# Side-chain requirements of an antibody interface with translation initiation factor IF-1

The target is translation initiation factor IF-1 from an Acidobacteriota bacterium, with the sequence: MTAGRGATGKLVEAVVEEELPNALFRLTLADRTQVLAHVGDKRANDFLRLLPGDRVEVRLSPYDDRRGRILRRVRQ

The starting binder is an antibody Fv with heavy (HC) and light (LC) variable domains: VH: QVQLLQSGAELVRPGASVTLSCKASGYTFTSSFIHWVKQTPVRGLDWIGAFHPRTEIKASNQKVKGRAILTADKSSSTAYMELRSLTSEDSAVYYCTRLRSDDDGSVWGTGTTVTVSS VL: DVLMTQTPLSLPVSLGGQASISCRSSQSLLDPFGDQRLEWYLQKPGQSPKLLIYKASNRYSGVPDRFSGSGSGTDFTLKISRVETEDLGVYYCFQLVQPPLTFGGGTKLEIK

The predicted pose of the binder on its target:
């Protein structure tokens, strides 16, 4: 059965502000909005070293305010 | 006080479209998603979709098959849902709501009754 | 889709009595942020739904302490002690873990 996936969140670039417990991160978007994010399964090793100032690609939630999923680190 | 005031009842013919409005007050309209929910006696509450007025991020239930178009006018703090190609199954009460899972709490609109009569 | 199953559909109760409403989900409601994304709403006759409980067990501000939510994963319960006339209406559980967001079928709390 198709799982009601009628929504895909927006892909945006963000900057890591701080690491939080349980591998959560506070991010700042280009418009200065702050977003709470978790790391996707396939990219866990890449994100073990996320530091403040690192740039990441984030998929924003399509329904929940200020929530997102980190997909990858964006290199300089 | 946070309020969502919805437009009045609609009587429409099958095949037509209707646009429902939801005027927000008491909070920063652009800070939150506005969700839309359908209510009928038989099926209860069904989520239709969500739209964020600032980011324009959209989500919709695949069961509405693209017939619900969600928009907003930031200058008037008003969210809109256009429901197209109406059938009798679209007869329902439609709510807009600002959903929050925290101390701010969820706020629901007053509801708009849509009657599709043949 | 996450299926939300509420029982019972109708719950007659005496004033001052206790009520217990069950909500079961077809998938865990634990989100990646560690929250149980289950809410309880009351819709009184002629009114919009109003939030009672968020994150499975947290009472929203102003909700009397005779309302309590519990559960985790896929099994959740709303309990109402000392039922009053203002508590009558239809109760819904609601999941916010993934789209489409889905409600339970509702439980009508009524006298006797």
């Amino acid at each position: 059965m198709t799982a009601g996936r009628g929504a895909t969140g927006k892909l945006v670039e963000a900057v890591v502000e701080e690491e939080l417990p349980n591998a959560l991160f506070r991010l700042t978007l280009a418009d200065r909005t702050q977003v709470l994010a978790h790391v996707g399964d396939k990219r866990a090793n890449d994100f073990l070293r996320l530091l403040p100032g690192d740039r990441v690609e984030v998929r924003l939630s399509p329904y929940d305010d200020r929530r997102g999923r980190i997909l990858r680190r964006v290199r300089q | 006080q946070v309020q969502l005031l919805q437009s009045g009842a609609e009587l429409v013919r099958p095949g037509a479209s209707v646009t429902l409005s939801c005027k927000a007050s008491g909070y920063t309209f652009t800070s939150s998603f506005i969700h839309w929910v359908k209510q009928t006696p038989v099926r209860g509450l069904d989520w239709i979709g969500a739209f964020h007025p600032r980011t324009e991020i959209k989500a919709s239930n695949q069961k509405v098959k693209g017939r619900a178009i969600l928009t907003a006018d930031k200058s008037s703090s008003t969210a809109y849902m256009e429901l197209r190609s109406l059938t009798s199954e679209d007869s329902a009460v439609y709510y807009c709501t600002r959903l929050r899972s925290d101390d701010d709490g969820s706020v629901w609109g007053t509801g708009t009754t849509v009657t599709v009569s043949s | 889709d996450v299926l939300m199953t509420q029982t019972p559909l109708s719950l007659p109760v005496s004033l001052g009595g206790q009520a217990s409403i069950s909500c079961r989900s077809s998938q865990s409601l634990l989100d990646p942020f560690g929250d149980q994304r289950l809410e309880w709403y009351l819709q009184k006759p002629g009114q919009s739904p109003k939030l009672l409980i968020y994150k499975a067990s947290n009472r929203y501000s102003g909700v009397p302490d005779r309302f309590s939510g519990s559960g985790s994963g896929t099994d959740f319960t709303l309990k109402i002690s000392r039922v009053e006339t203002e508590d009558l209406g239809v109760y819904y559980c609601f999941q916010l873990v993934q789209p489409p967001l889905t409600f339970g079928g509702g439980t009508k709390l009524e006298i006797k």

Numbering is sequential along each chain, and binder residues carry the prefix HC or LC. All structures and effects on binding come from computational prediction, and none is measured.

The site centres on the target loop from Ser61 to Arg66 and the strands beside it. In the starting design, HC Phe33 lies along target residues Pro62 to Asp65, while HC Ile57 rests against Lys10, Leu60 and Pro62. Target Tyr63 sits among HC His35, LC Pro99 and LC Leu101 and forms hydrogen bonds with the backbone of LC Leu96 and LC Val97. LC Phe33 covers a target patch made of Leu24, Leu36, Ala37, His38 and Arg67. Salt bridges join LC Arg37 to target Asp64 and HC Arg54 to target Asp31.

## The target loop around Tyr63

Each trial is compared with the reference, the best design so far, which is initially the starting Fv. In trial 1, HC R100K gives a better predicted binder. The arginine in CDR-H3 has no stable partner on the target, whereas the lysine forms a salt bridge with target Asp65. Both are positive, so the gain probably reflects geometry, with the shorter lysine placing its charge more readily beside the carboxylate. This variant becomes the reference.

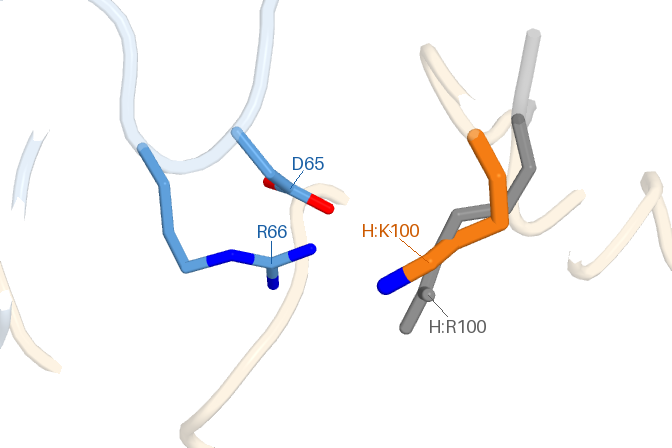
HC R100K near target Asp65 and Arg66, with the old side chain in gray, the new one in orange and target residues in blue. Only one of the repeated predictions is pictured each time, with dashes for its possible hydrogen bonds; some don't hold up in repeat predictions, and the text doesn't count them.

Trial 2 introduces LC P99S, and the result is a much poorer predicted binder. The CDR-L3 proline lies against the ring of target Tyr63, but with serine the antibody cannot be placed reliably on the target. A small polar residue plausibly offers the ring too little nonpolar surface, and it may also loosen the loop.

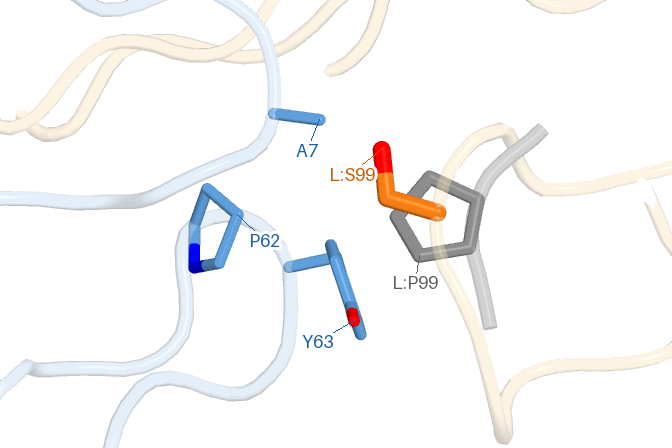
LC P99S with target Ala7, Pro62 and Tyr63.

Combining HC I57Y and HC A59G in trial 3 produces a far poorer predicted binder. In the reference, HC Ile57 fits against target Lys10, Leu60 and Pro62, and HC Ala59 grazes Ala7 and Pro62. The variant has no dependable modelled complex. Tyrosine may be too large for the isoleucine's niche, and glycine may make CDR-H2 more flexible, but the two effects cannot be separated.

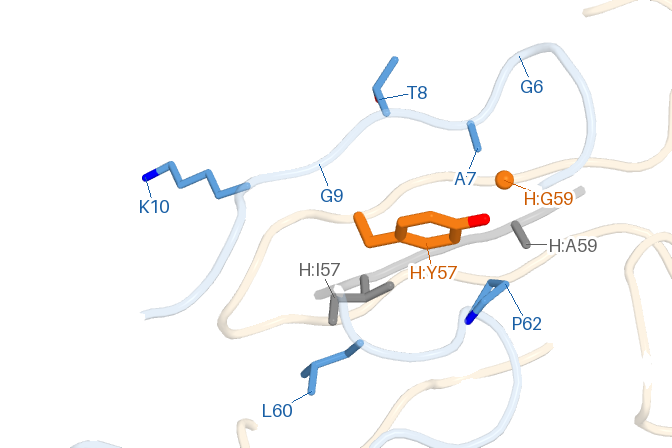
HC I57Y and HC A59G with target residues including Ala7, Lys10, Leu60 and Pro62.

Trial 4, HC H52N with HC K100R, yields a much poorer predicted binder. HC His52 only brushes target Asp65, to which HC Lys100 is salt-bridged, and after the substitutions the binding mode is uncertain. Restoring arginine undoes trial 1, but the loss is larger than that earlier gain. This suggests that the histidine matters more than its light contact implies.

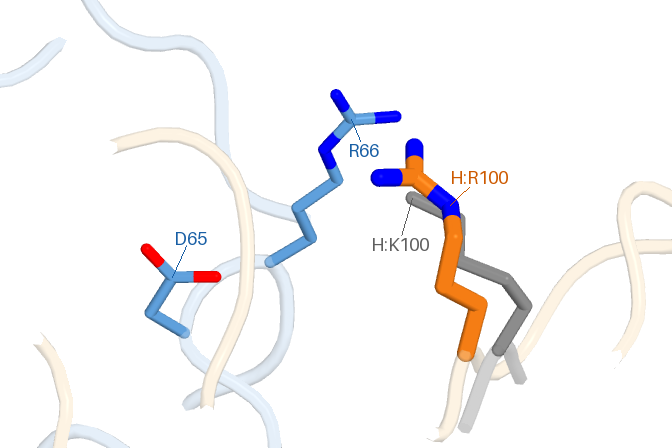
HC K100R beside target Asp65 and Arg66.

## CDR-L1 and the interface rim

With HC K58M and LC P32T, the trial 5 variant is a far poorer predicted binder. HC Lys58 skims target Ala7, Thr8 and Pro62, while LC Pro32 rests on target His38. No trustworthy arrangement emerges for their replacements. The proline may hold CDR-L1 in a shape that presents the adjacent LC Phe33, although loss of the lysine could also contribute.

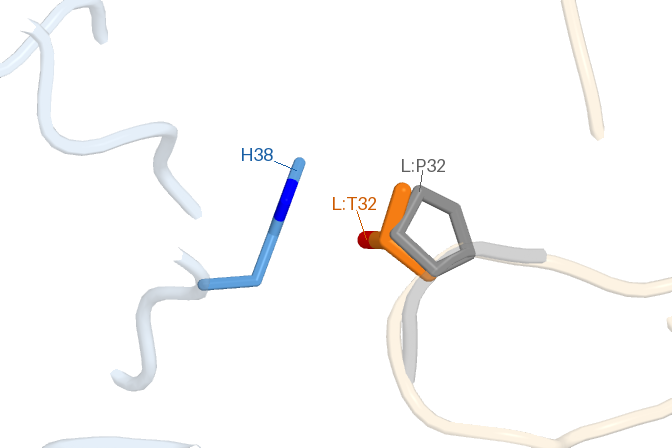
LC P32T near target His38, with the variant superimposed on the reference pose.

Trial 6 pairs LC R37I with LC Q98M and gives a much poorer predicted binder. LC Arg37 forms the salt bridge to target Asp64, whereas LC Gln98 has only marginal contact with target Tyr63. The variant cannot be positioned with confidence. Isoleucine has no charge to offer the aspartate, which is a plausible cause, though the methionine may share the blame.

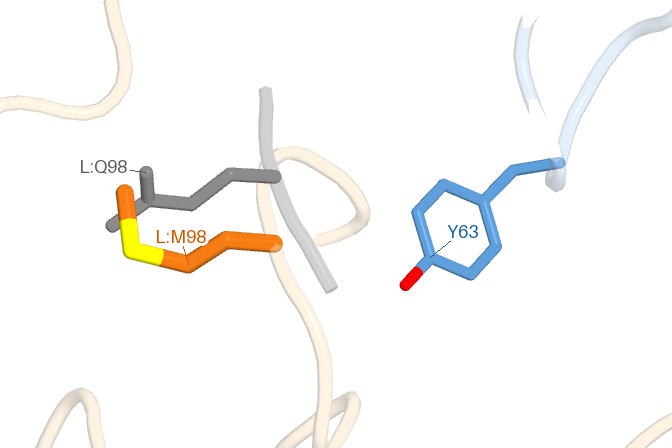
LC Q98M beside target Tyr63.

In trial 7, HC S31T and HC L99I give a comparable predicted binder, and neither is retained. HC Ser31 lightly touches target Asp65 and Arg66, and the threonine keeps only the Asp65 contact. Leucine and isoleucine at HC position 99 both just reach that aspartate. These conservative substitutions appear to exchange one marginal contact for another.

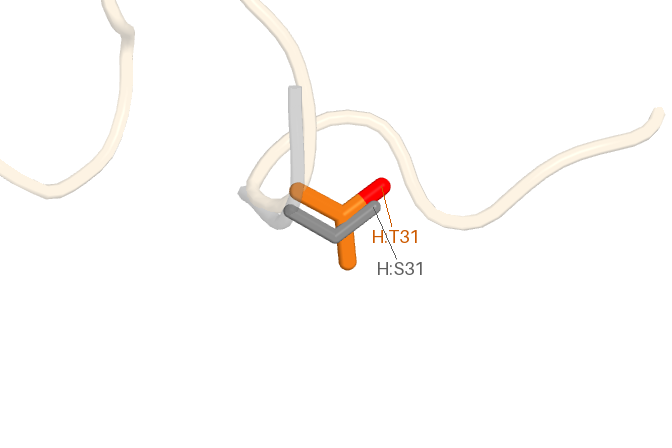
HC S31T, with no target residue close enough to be drawn.

HC R54S, alone in trial 8, makes an about equally good predicted binder, so the reference stands. The arginine's salt bridge with target Asp31 disappears, and serine finds no lasting contact in its place. An ion pair at the rim may be worth little because water solvates the separated charges well.

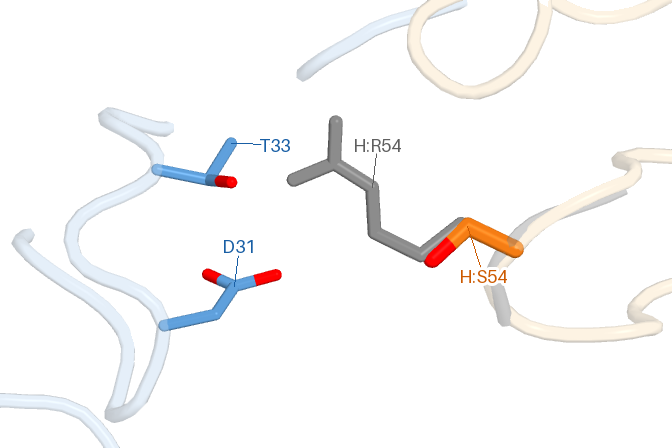
HC R54S with target Asp31 and Thr33.

Trial 9 makes the single substitution LC R37G, leaving a far poorer predicted binder. Glycine cannot form the salt bridge with target Asp64, and the prediction no longer settles on a reliable complex. The importance of LC Arg37 is isolated here, although added backbone flexibility may compound the loss of charge. Together with trial 8, this shows that similar-looking salt bridges can mark positions of very different value.

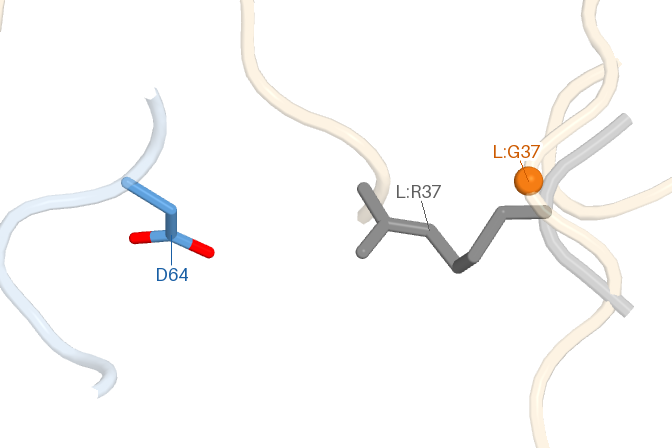
LC R37G opposite target Asp64.

HC K58Y together with LC F33T makes the trial 10 design a much poorer predicted binder. HC Lys58 is peripheral, but LC Phe33 spans target Leu24, Leu36, Ala37, His38 and Arg67. The new contacts are too uncertain to describe. Threonine is probably too small and polar to cover this largely nonpolar patch, though its effect is not separated from that of the tyrosine.

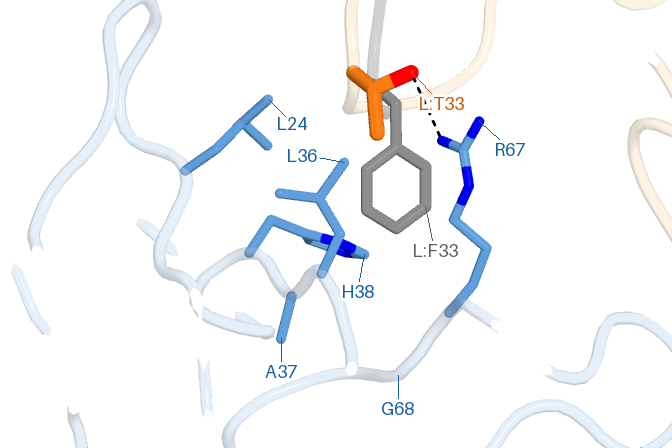
LC F33T with target Leu24, Leu36, Ala37, His38, Arg67 and Gly68.

## The acidic pair and its flanking surfaces

Trial 11 combines HC S32G and LC Q98I, and the variant is a far poorer predicted binder. Glycine loses the serine's hydrogen bond to target Asp65, while isoleucine, like glutamine, scarcely meets target Tyr63. Target Asp65 also loses its salt bridge with HC Lys100 and its backbone hydrogen bond from HC Phe33, engaging HC His52 and HC Arg54 instead. HC His35 loses its bond to the backbone of target Tyr63. The loop appears to be reseated less favorably, with the new contacts failing to compensate.

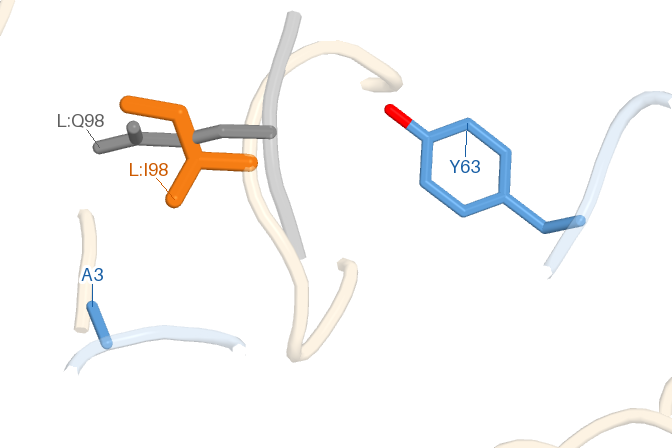
LC Q98I with target Ala3 and Tyr63.

In trial 12, HC K100Y and LC R37W result in a much poorer predicted binder. They replace the positive partners of target Asp65 and Asp64, respectively, and no convincing complex is obtained. Bulky neutral rings cannot balance these adjacent carboxylates, and trial 9 suggests that losing the arginine could be enough to explain the decline.

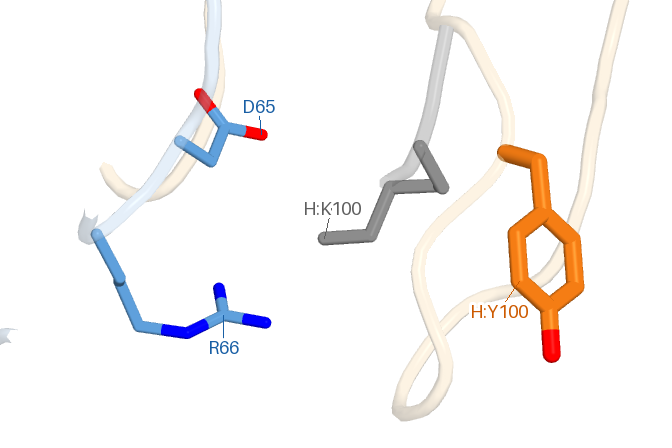
HC K100Y near target Asp65 and Arg66, with the variant superimposed on the reference pose.

The trial 13 variant, carrying HC R54I and HC A59F, is a far poorer predicted binder. The original residues provide the salt bridge to target Asp31 and a slight contact with target Ala7 and Pro62, while the placement of the variant is unresolved. Since serine is tolerated at HC position 54, crowding by the phenylalanine is the likelier cause, although isoleucine need not behave like serine.

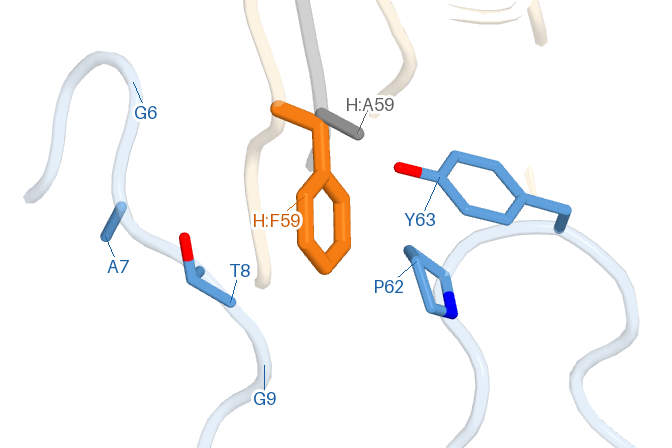
HC A59F with target Gly6 to Gly9, Pro62 and Tyr63.

Trial 14 joins HC L99I to LC F33Y and produces a much poorer predicted binder. The isoleucine loses the leucine's faint contact with target Asp65. The tyrosine covers the same patch as phenylalanine and adds a hydrogen bond to the backbone of target Gly68. However, LC Arg37 now approaches the similarly charged target Arg67, and HC Ser32 loses its bond to target Asp65. Because HC L99I is tolerated in trial 7, suspicion falls on the added hydroxyl, which may be costly to bury or may shift its neighbours.

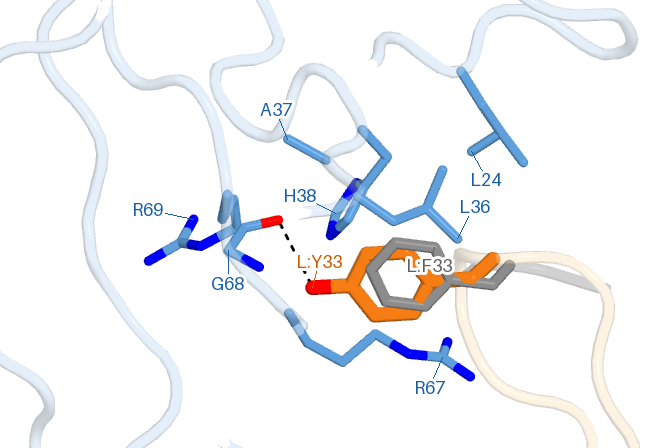
LC F33Y with target residues including Leu24, Leu36, His38, Arg67 and Gly68.

With LC F33S and LC L96Q, trial 15 gives a far poorer predicted binder. Serine removes the ring from the target's nonpolar patch, and glutamine replaces a leucine whose backbone bonds to target Tyr63. The resulting complex is too uncertain to interpret. Glutamine could in principle keep a backbone bond, so loss of the ring is the simpler explanation, but neither substitution is tested alone.

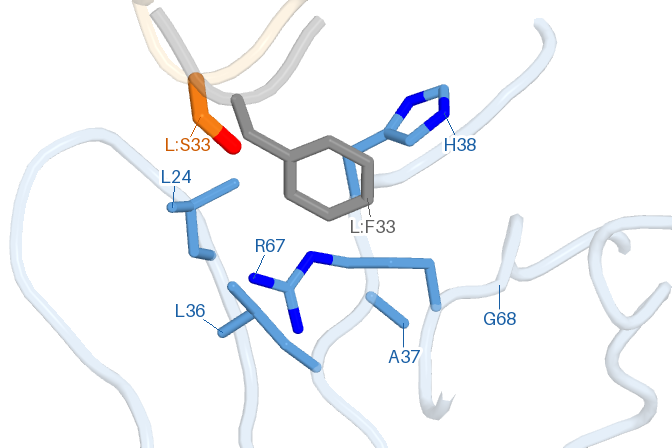
LC F33S superimposed on the reference pose, with target residues including Leu24, Leu36, His38 and Arg67.

## CDR-H3 and CDR-L3

Trial 16 introduces HC D102Y and HC D104F, which make a better predicted binder. Neither aspartate engages the target consistently in the reference. The tyrosine now lies against target Arg67, the phenylalanine just reaches target Asp65, and the intervening HC Asp103 gains a salt bridge with target Arg66. Meanwhile, target Asp65 loses its bonds to HC Ser32 and HC Lys100, and target Asp31 its bridge to HC Arg54. Added surface contact and less negative charge near the target's acidic pair may outweigh these losses. Both substitutions enter the reference, with their individual shares unknown.

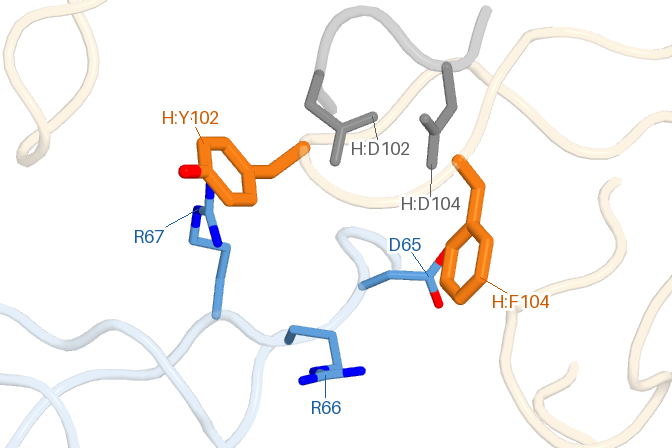
HC D102Y and HC D104F with target Asp65, Arg66 and Arg67.

In trial 17, HC Y102D and LC P99L yield a better predicted binder than this updated reference, and both are kept. The restored aspartate forms a salt bridge with target Arg67, which it does not do before trial 16, perhaps because HC Phe104 repositions the loop. Leucine preserves the proline's contact with target Tyr63 and meets Pro62 in place of Ala7. LC Lys55 comes close to target Arg67, a potentially repulsive pairing. Either substitution could drive the gain, but the contrast with serine in trial 2 suggests that LC position 99 needs nonpolar surface more than proline's rigidity.

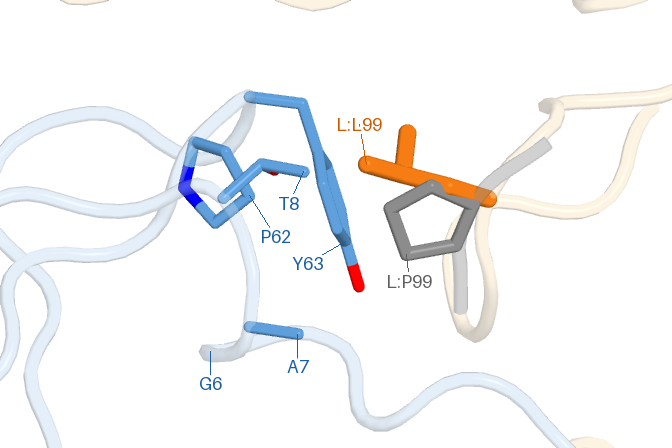
LC P99L with target Gly6, Ala7, Thr8, Pro62 and Tyr63.

## The interface as a whole

The best design overall is that of trial 17, a far better predicted binder than the starting Fv. It differs by HC R100K, HC D104F and LC P99L, and its sequence is: VH: QVQLLQSGAELVRPGASVTLSCKASGYTFTSSFIHWVKQTPVRGLDWIGAFHPRTEIKASNQKVKGRAILTADKSSSTAYMELRSLTSEDSAVYYCTRLKSDDFGSVWGTGTTVTVSS VL: DVLMTQTPLSLPVSLGGQASISCRSSQSLLDPFGDQRLEWYLQKPGQSPKLLIYKASNRYSGVPDRFSGSGSGTDFTLKISRVETEDLGVYYCFQLVQLPLTFGGGTKLEIK

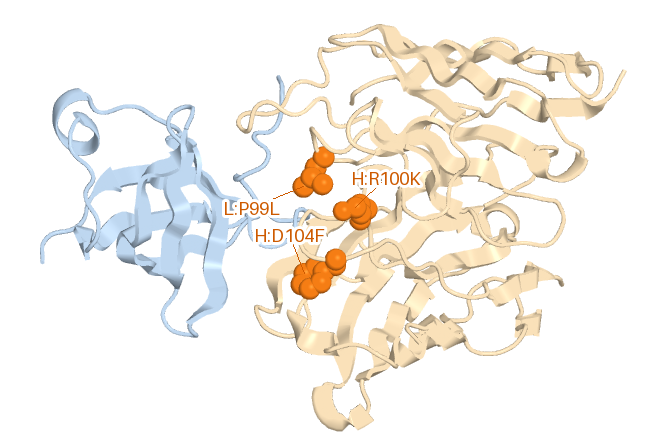
The final complex, with the target in pale blue, the binder in pale orange and side chains that differ from the start as orange spheres.

The predictions favor a binder that surrounds target Pro62 and Tyr63 with nonpolar side chains, here HC Phe33, HC Ile57, LC Leu99 and LC Leu101, supported by hydrogen bonds from HC His35 and the CDR-L3 backbone. On the patch around target Leu24 and Leu36, they favor LC Phe33 with LC Pro32 beside it, although that evidence comes from paired substitutions.

Among charged residues, the clearest preference is for LC Arg37 opposite target Asp64. In CDR-H3, the favored arrangement sets HC Asp102 and HC Asp103 against target Arg67 and Arg66, with the ring of HC Phe104 resting on target Asp65 and Arg66. HC Lys100 helps when introduced, though its salt bridge is absent from the final model, and HC Arg54 appears dispensable.

The predictions argue against removing LC Arg37 or placing a small polar residue at LC position 99. Less directly, they disfavor shrinking or hydroxylating LC Phe33, adding bulky rings at HC positions 57 and 59, replacing HC His52, and disturbing the backbone hydrogen bonds that seat the target loop.